# Mutating an antibody Fv against a Sphingomonas RraB domain protein

An aspartate near the target's N terminus stands out in the starting model, surrounded by tyrosine, threonine and valine side chains from the antibody's heavy chain. It lies on a mostly helical face of a Sphingomonas protein containing a regulator of ribonuclease activity B (RraB) domain.

Target sequence: MTDEQLAEHFAEDDTLLEHLAGDGDRHEIPRDVDVGFVGDPEKLEALADALEAQGWDADEVYEGDDGEHVLEVVREQAITRELIHALTAGMLQIAEKYGVTYDGWGCHLEAGTDH

Starting Fv: VH: EVQLQQSGPELVQPGASVKISCKTSGYTSDNYYVHWVKQSHGKSLEWIGGIYSATDSASYKQSFKDKATLTVDKSSSTAYMELNSLTSEDSAVYYCATVTFKYWGQGTLVTVSA VL: DILLTQSPAILSVSPGERVSFSCRASQSVDFNLHWFQQRINGSPRLLIEYTDDLASGIPSRFSGSGSGTDFTLTINSVESEDIADYYCQQGGTPPLTFGSGTKLEIK

Predicted structure:
């Protein structure tokens, strides 16, 4: 993966973070963050084992509507810009190592509650 | 092939400011990340901050927020770091590097006279 | 900030020997641990990214291993051109931090 490709992924992350902030998200508050991968089911299961060793909760690999297999993993973290950039870079690297495709991250809106 | 060329050495007085340049070449896109790193003589490397050229968005290590200012001129493909209110503790070699740290500038020596 | 402690500060070995560099993190950095070489008067050079991924153009005598808080860089058979300082770096938890460094000397 080139520096330019990584920078494009960071730009996509920044766009999503700006949209969440515009909807009232407080990025510093930890919440469940989901990450998706698509690819060969045996490779996705190997990846799930590796990510579980890092503390991610992996869902069962399933087949999507177009016949492509999907792995989703979840872990609690904040979504500050620097933390999301680190997540994206690490997930792109491990996806390449396992021969699968990184399919992005997401989370619920966390606006926090002022009491 | 990506290359980073930094401006030459600086000898400056305490209290002055210095602006170091880092010109990038070999990218196929105008969008890139530049990290800045300090290395004092005989010490390890210390991350100062980084800047994304597309948004002019900079991040800083907390200890450098009042010391360093990062900017980018996209038309010249040049990143800059300005260091203000220099003291002898700011004497170091300063590096720029790409987002993955695969490419580094040659370093810029800043010497703050006692 | 995550502290990376490298030990020993100096390694002195003969050509052809196997050498290992230790890096310990003050808290888990998962696999987000990288290794750099810096020769005298040179810029840092990336050797290993993400624990065990050999960077492009780096000789295969270099390898990395570890996870969490305990990481190792290994040179299988040291050559004279390997005289340098070696640093680990974590990228998982802001701010990015570098280790204290280990100097490799050849007897």
């Amino acid at each position: 993966m080139t520096d330019e490709q990584l920078a494009e992924h960071f730009a996509e992350d920044d766009t999503l973070l700006e949209h969440l902030a515009g909807d009232g998200d407080r990025h510093e508050i930890p919440r469940d963050v989901d990450v998706g991968f698509v690819g060969d089911p045996e490779k996705l299961e190997a990846l799930a084992d590796a990510l579980e060793a890092q503390g991610w909760d992996a869902d069962e690999v399933y087949e999507g509507d177009d016949g492509e297999h999907v792995l989703e993993v979840v872990r609690e973290q904040a979504i500050t810009r620097e933390l999301i950039h680190a997540l994206t870079a690490g997930m792109l690297q491990i996806a390449e190592k396992y021969g699968v495709t990184y399919d992005g991250w997401g989370c619920h809106l966390e606006a926090g509650t002022d009491h | 092939e990506v290359q980073l060329q930094q401006s030459g050495p600086e000898l400056v007085q305490p209290g002055a400011s210095v602006k170091i340049s880092c010109k990038t070449s070999g990218y196929t896109s105008d969008n890139y990340y530049v990290h800045w790193v300090k290395q004092s003589h005989g010490k390890s490397l210390e991350w100062i901050g980084g800047i994304y050229s597309a948004t002019d968005s900079a991040s800083y290590k907390q200890s450098f927020k009042d010391k360093a200012t990062l900017t980018v001129d996209k038309s010249s493909s040049t990143a800059y770091m300005e260091l203000n209110s220099l003291t002898s503790e700011d004497s170091a070699v300063y590096y720029c590097a790409t987002v993955t740290f695969k490419y580094w500038g040659q370093g810029t020596l800043v010497t703050v006279s006692a | 900030d995550i502290l990376l402690t490298q030990s020993p500060a100096i390694l002195s070995v003969s050509p052809g020997e196997r050498v290992s560099f230790s890096c310990r993190a003050s808290q888990s950095v998962d696999f987000n641990l990288h290794w750099f070489q810096q020769r005298i008067n040179g810029s840092p050079r990336l050797l290993i990214e993400y624990t065990d991924d050999l960077a492009s153009g780096i000789p295969s005598r270099f390898s990395g291993s570890g996870s969490g808080t305990d990481f190792t860089l290994t040179i299988n058979s040291v050559e004279s051109e390997d005289i340098a300082d070696y640093y680990c770096q974590q990228g998982g938890t802001p701010p990015l931090t570098f280790g204290s460094g280990t100097k490799l000397e050849i007897k």

Antibody residues are marked HC (heavy chain) or LC (light chain), and unmarked residues belong to the target. Numbering is sequential along each chain. The heavy chain covers that aspartate, Asp3, along with Glu4, Phe10 and Arg81, while the light chain meets Gln54, Arg75 and the helix carrying Glu82 through Lys97.

Each round is compared with the incumbent, the best design so far. All structures and changes in binding are predictions rather than measurements.

## Round 1: LC D30E

LC D30E leaves predicted binding about the same. Aspartate and glutamate at this CDR-L1 position both form a salt bridge with Arg75, whose flexible side chain can presumably accommodate either length. The starting design remains the incumbent.

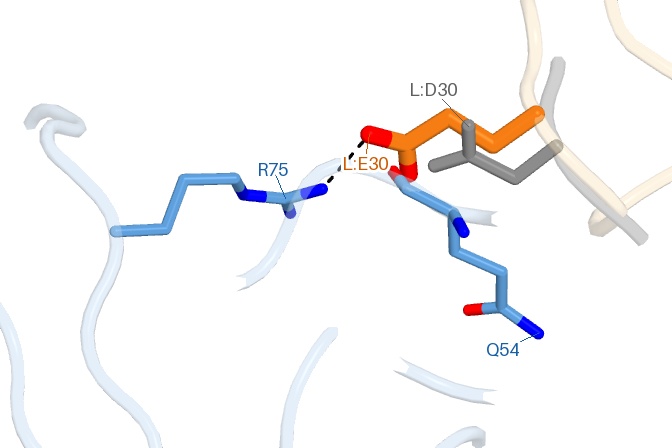
LC D30E beside Gln54 and Arg75, with the old side chain gray, the new one orange and target residues blue. Throughout, dashed lines are the polar contacts of just the one model drawn; some don't hold up in repeat predictions, and the text doesn't count them.

## Round 2: LC D30E and LC Y50R

Pairing LC D30E with LC Y50R is strongly disfavored by the calculation, and the variant has no reliable pose. In the incumbent, LC Tyr50 of CDR-L2 lies against Gly90 and Gln93. Since LC D30E alone is neutral, suspicion falls on the arginine, which replaces a flat ring with a flexible, charged chain. Neither mutation is kept.

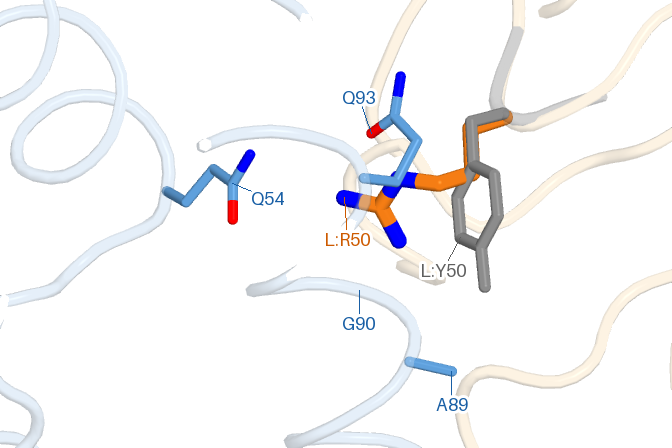
LC Y50R overlaid on the incumbent's pose, with Gln54, Ala89, Gly90 and Gln93.

## Round 3: LC N32Y

LC N32Y is predicted to improve binding and joins the incumbent. The CDR-L1 asparagine only grazes Ala86, whereas tyrosine hydrogen bonds to its backbone and packs against Ala86 and Gly90. Neighboring LC Phe31 also gains contact with Ile94. Alanine and glycine leave a shallow patch on a helix, which the ring probably fills.

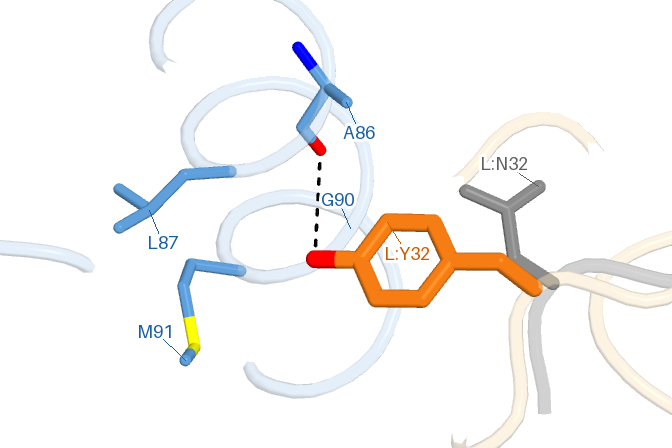
LC N32Y with Ala86, Leu87, Gly90 and Met91.

## Round 4: HC V99H

HC V99H is predicted to impair binding severely and is dropped. The CDR-H3 valine nestles against Asp3, Leu6 and Phe10. Histidine may be too large and polar for this mostly hydrophobic spot, though its pose is too uncertain to confirm that.

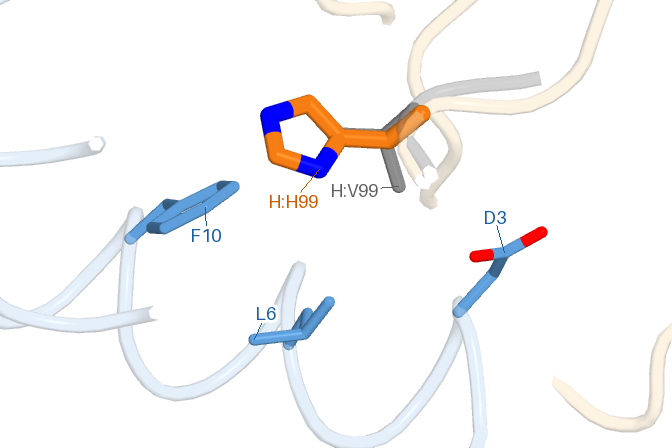
HC V99H with Asp3, Leu6 and Phe10.

## Round 5: HC S57L and LC D30E

The calculation favors HC S57L together with LC D30E, and both carry forward. In CDR-H2, serine hardly reaches Arg81, while leucine packs against it, plausibly using the arginine's hydrocarbon stem. LC Glu30 retains the Arg75 salt bridge, and HC Thr98 gains packing against Asp3. Given round 1, leucine is the likelier contributor, but it is not tested alone.

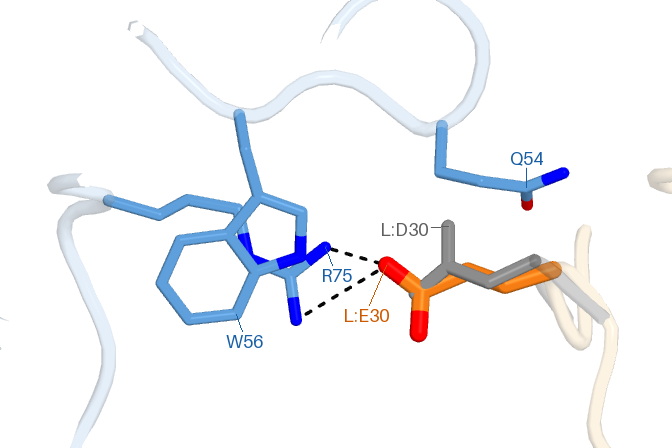
LC D30E with Gln54, Trp56 and Arg75.

## Round 6: LC D52H

LC D52H is heavily disfavored by the calculation, so the aspartate stays. Its salt bridge from CDR-L2 to Lys97 gives way to a hydrogen bond and packing from histidine. The pose shifts, and HC Thr98 loses its packing against Asp3. A mostly neutral ring appears to be a poor substitute for a negative charge opposite this lysine.

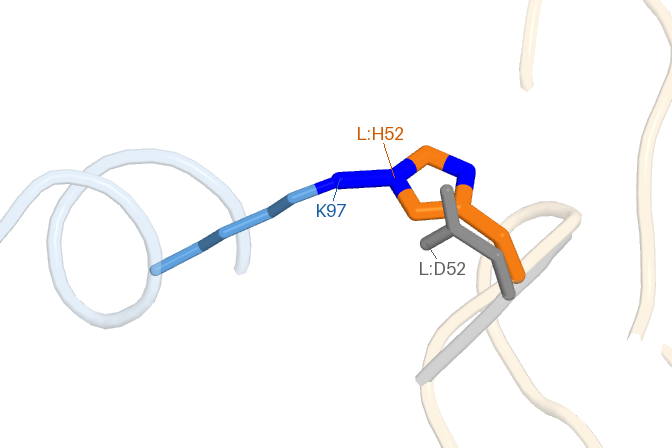
LC D52H beside Lys97.

## Round 7: HC T100P and LC P94L

Together, HC T100P and LC P94L are predicted to impair binding greatly, and both are discarded. In the incumbent, HC Thr100 of CDR-H3 hydrogen bonds to Asp3 through both backbone and side chain, while LC Pro94 of CDR-L3 rests on Glu82 and Leu83. Proline lacks threonine's backbone NH and hydroxyl, which could explain the loss. However, the variant cannot be placed reliably, and either mutation may be responsible.

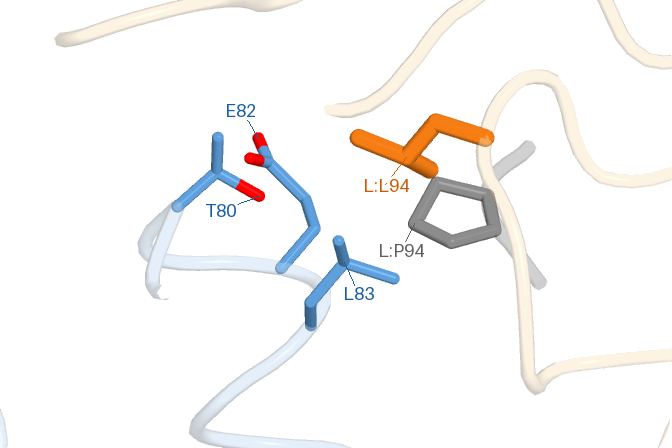
LC P94L with Thr80, Glu82 and Leu83.

## Round 8: HC Y52L

HC Y52L is favored by the calculation and gives a new incumbent. Before the change, this CDR-H2 tyrosine packs against Phe10 and His85 and hydrogen bonds to the latter. Leucine instead sits on Ala7, Phe10 and Ala11. In CDR-H1, HC Asn31 gains packing against Ala7 and a hydrogen bond to its backbone, and HC Tyr33 meets Phe10. The smaller side chain may fit this nonpolar patch better and let the adjacent loop settle.

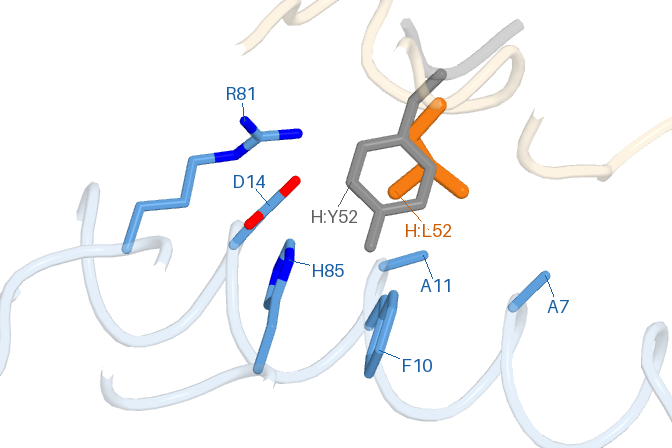
HC Y52L with Ala7, Phe10, Ala11, Asp14, Arg81 and His85.

## Round 9: HC A58E and HC K102R

HC A58E with HC K102R makes little difference to predicted binding, and the incumbent stands. In CDR-H2, a marginal alanine contact with Arg81 becomes a hydrogen bond from the glutamate's backbone. In CDR-H3, where lysine has no stable contact, arginine bonds to the Met1 backbone and forms a salt bridge with Asp3. Meanwhile, HC Thr100 loses its backbone hydrogen bond to Asp3, which may cancel these gains.

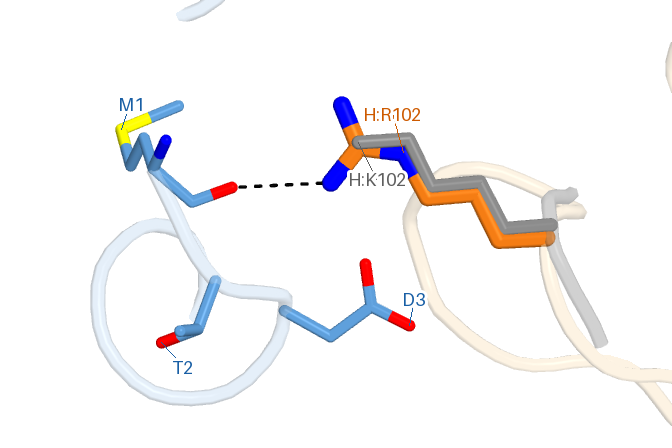
HC K102R with Met1, Thr2 and Asp3.

## Round 10: HC T100H

The calculation strongly disfavors HC T100H, which is set aside. No dependable pose emerges. Histidine retains a backbone NH, but its bulky ring probably cannot reproduce threonine's close packing and hydroxyl bond with Asp3.

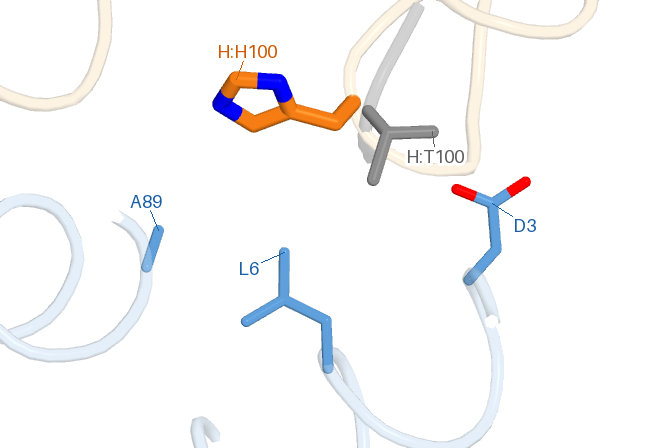
HC T100H overlaid on the incumbent's pose, with Asp3, Leu6 and Ala89.

## Round 11: HC Y27E and HC T98I

HC Y27E plus HC T98I is predicted to impair binding sharply, and neither is retained. HC Tyr27 in CDR-H1 lies against Asp3 and Glu4, and HC Thr98 in CDR-H3 hydrogen bonds to Asp3. Glutamate would bring negative charge to an acidic patch, while isoleucine would remove a hydroxyl. The variant has no trustworthy pose, and the two effects cannot be separated.

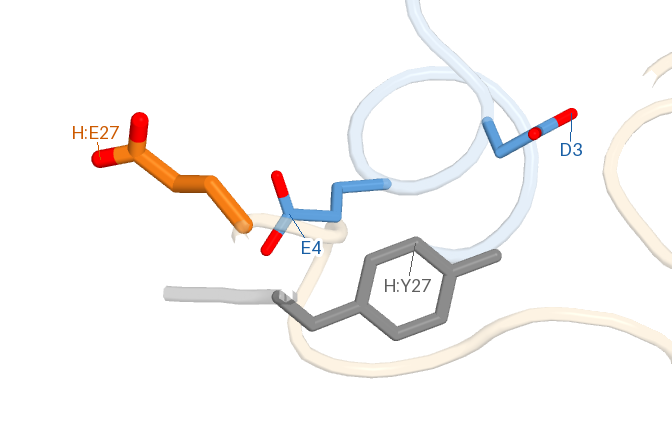
HC Y27E overlaid on the incumbent's pose, with Asp3 and Glu4.

## Round 12: HC L57M

Predicted binding is essentially unchanged by HC L57M, so leucine stays. Both residues pack against Asp14 and Arg81 and hydrogen bond to Arg81 through their backbone. Either nonpolar shape seems to serve.

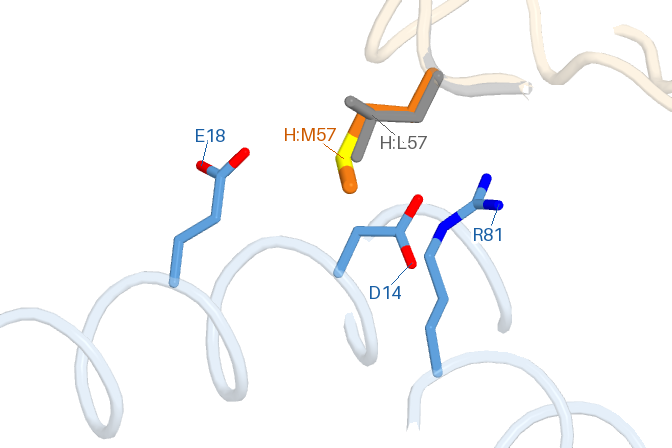
HC L57M with Asp14, Glu18 and Arg81.

## Round 13: LC Y32L

LC Y32L is disfavored by the calculation and is not adopted. Leucine only brushes Gly90, giving up tyrosine's packing and its hydrogen bond to the Ala86 backbone. LC Tyr50 also loses Gly90, although LC Glu30 gains contact with Gln54. With asparagine and leucine both falling short, the position seems to need tyrosine's reach, ring or hydroxyl.

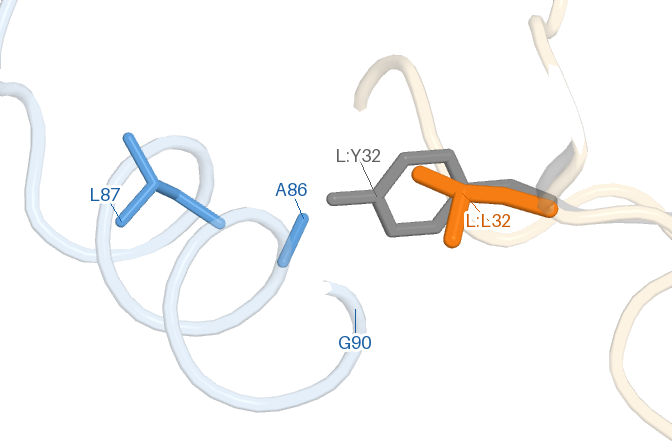
LC Y32L with Ala86, Leu87 and Gly90.

## Round 14: HC T100V

HC T100V is predicted to impair binding severely, so threonine remains. Valine loses the hydrogen bonds to Asp3 and makes only glancing contact with Asp3 and Leu6. Elsewhere, HC Tyr33 loses Phe10 and HC Leu57 loses Asp14. Valine is nearly threonine's shape, with a methyl in place of the hydroxyl, so the result points to that hydroxyl, which proline and histidine also lack.

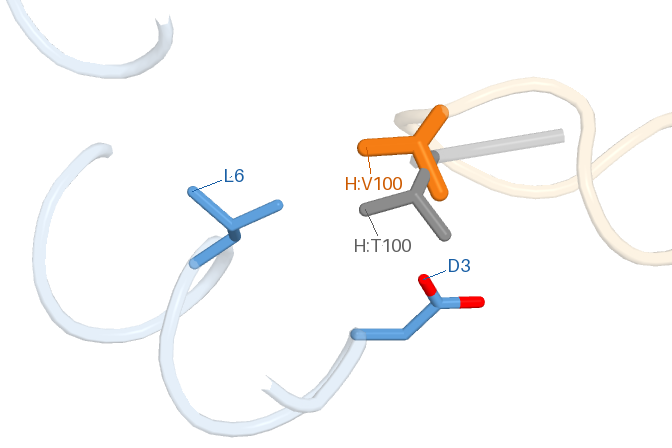
HC T100V with Asp3 and Leu6.

## Round 15: HC N31L and HC V99E

The combination of HC N31L and HC V99E is strongly disfavored by the calculation and is dropped. Leucine cannot make asparagine's side-chain hydrogen bond to the Ala7 backbone, and glutamate would put an acid beside Asp3 and the nonpolar Leu6 and Phe10. Both explanations are plausible, but the pose is unresolved and neither mutation is tested alone.

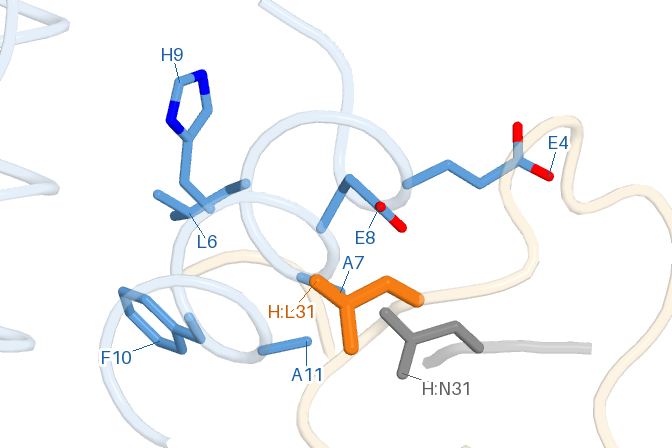
HC N31L overlaid on the incumbent's pose, with Glu4 and Leu6 through Ala11.

## Round 16: HC S29T

HC S29T is about neutral in the calculation, leaving the incumbent in place. Serine and threonine both hydrogen bond to Glu4 through the CDR-H1 backbone, so the added methyl probably has little to contribute.

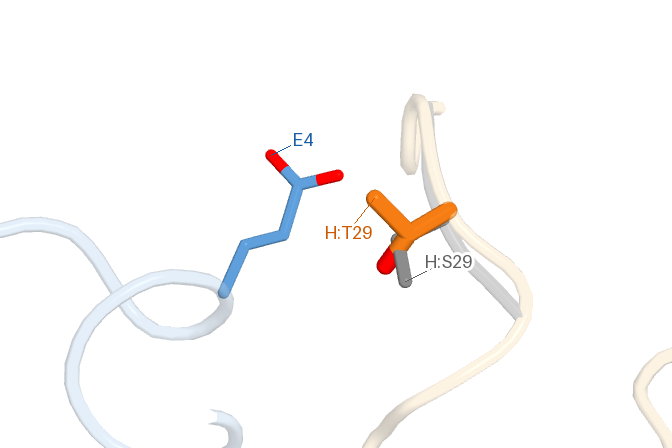
HC S29T beside Glu4.

## The final design

The best design is the incumbent from round 8, carrying HC Y52L, HC S57L, LC D30E and LC N32Y. It is predicted to bind far better than the starting Fv, and its interface is modelled with confidence.

Final Fv: VH: EVQLQQSGPELVQPGASVKISCKTSGYTSDNYYVHWVKQSHGKSLEWIGGILSATDLASYKQSFKDKATLTVDKSSSTAYMELNSLTSEDSAVYYCATVTFKYWGQGTLVTVSA VL: DILLTQSPAILSVSPGERVSFSCRASQSVEFYLHWFQQRINGSPRLLIEYTDDLASGIPSRFSGSGSGTDFTLTINSVESEDIADYYCQQGGTPPLTFGSGTKLEIK

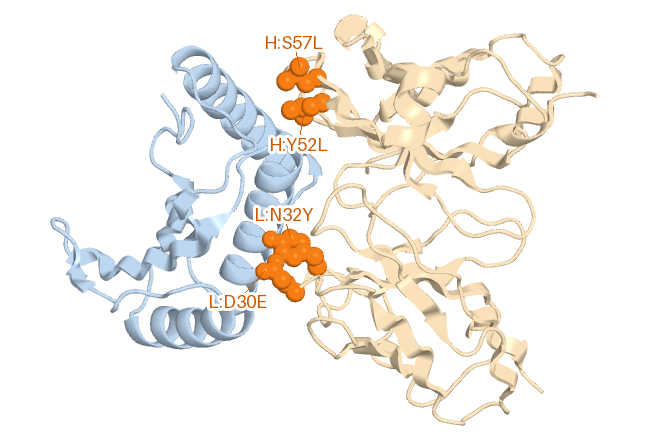
The final complex, with the target pale blue, the binder pale orange and side chains that differ from the start as orange spheres.

## What this target wants from a binder

At the acidic N-terminal helix, the predictions favor compact hydrogen bond donors, most clearly HC Thr100 against Asp3. HC Thr98 also bonds to Asp3, HC Tyr27 packs alongside, and HC Thr28 and HC Ser29 bond to Glu4, though their individual importance is not established. Around Leu6, Ala7, Phe10 and Ala11, modest aliphatic side chains are favored, namely HC Val99 and HC Leu52.

Along the other helix, the predictions favor leucine or methionine at HC 57 against Arg81, tyrosine at LC 32 over Ala86 and Gly90, probably tyrosine at LC 50, and aspartate at LC 52 opposite Lys97. Either acid serves at LC 30 opposite Arg75.

The calculations argue against removing the HC Thr100 hydroxyl, putting histidine at HC 99, replacing LC Tyr32 with a shorter side chain or giving up the Lys97 salt bridge. Added polar contacts may bring no predicted gain when an existing bond to Asp3 is lost along the way.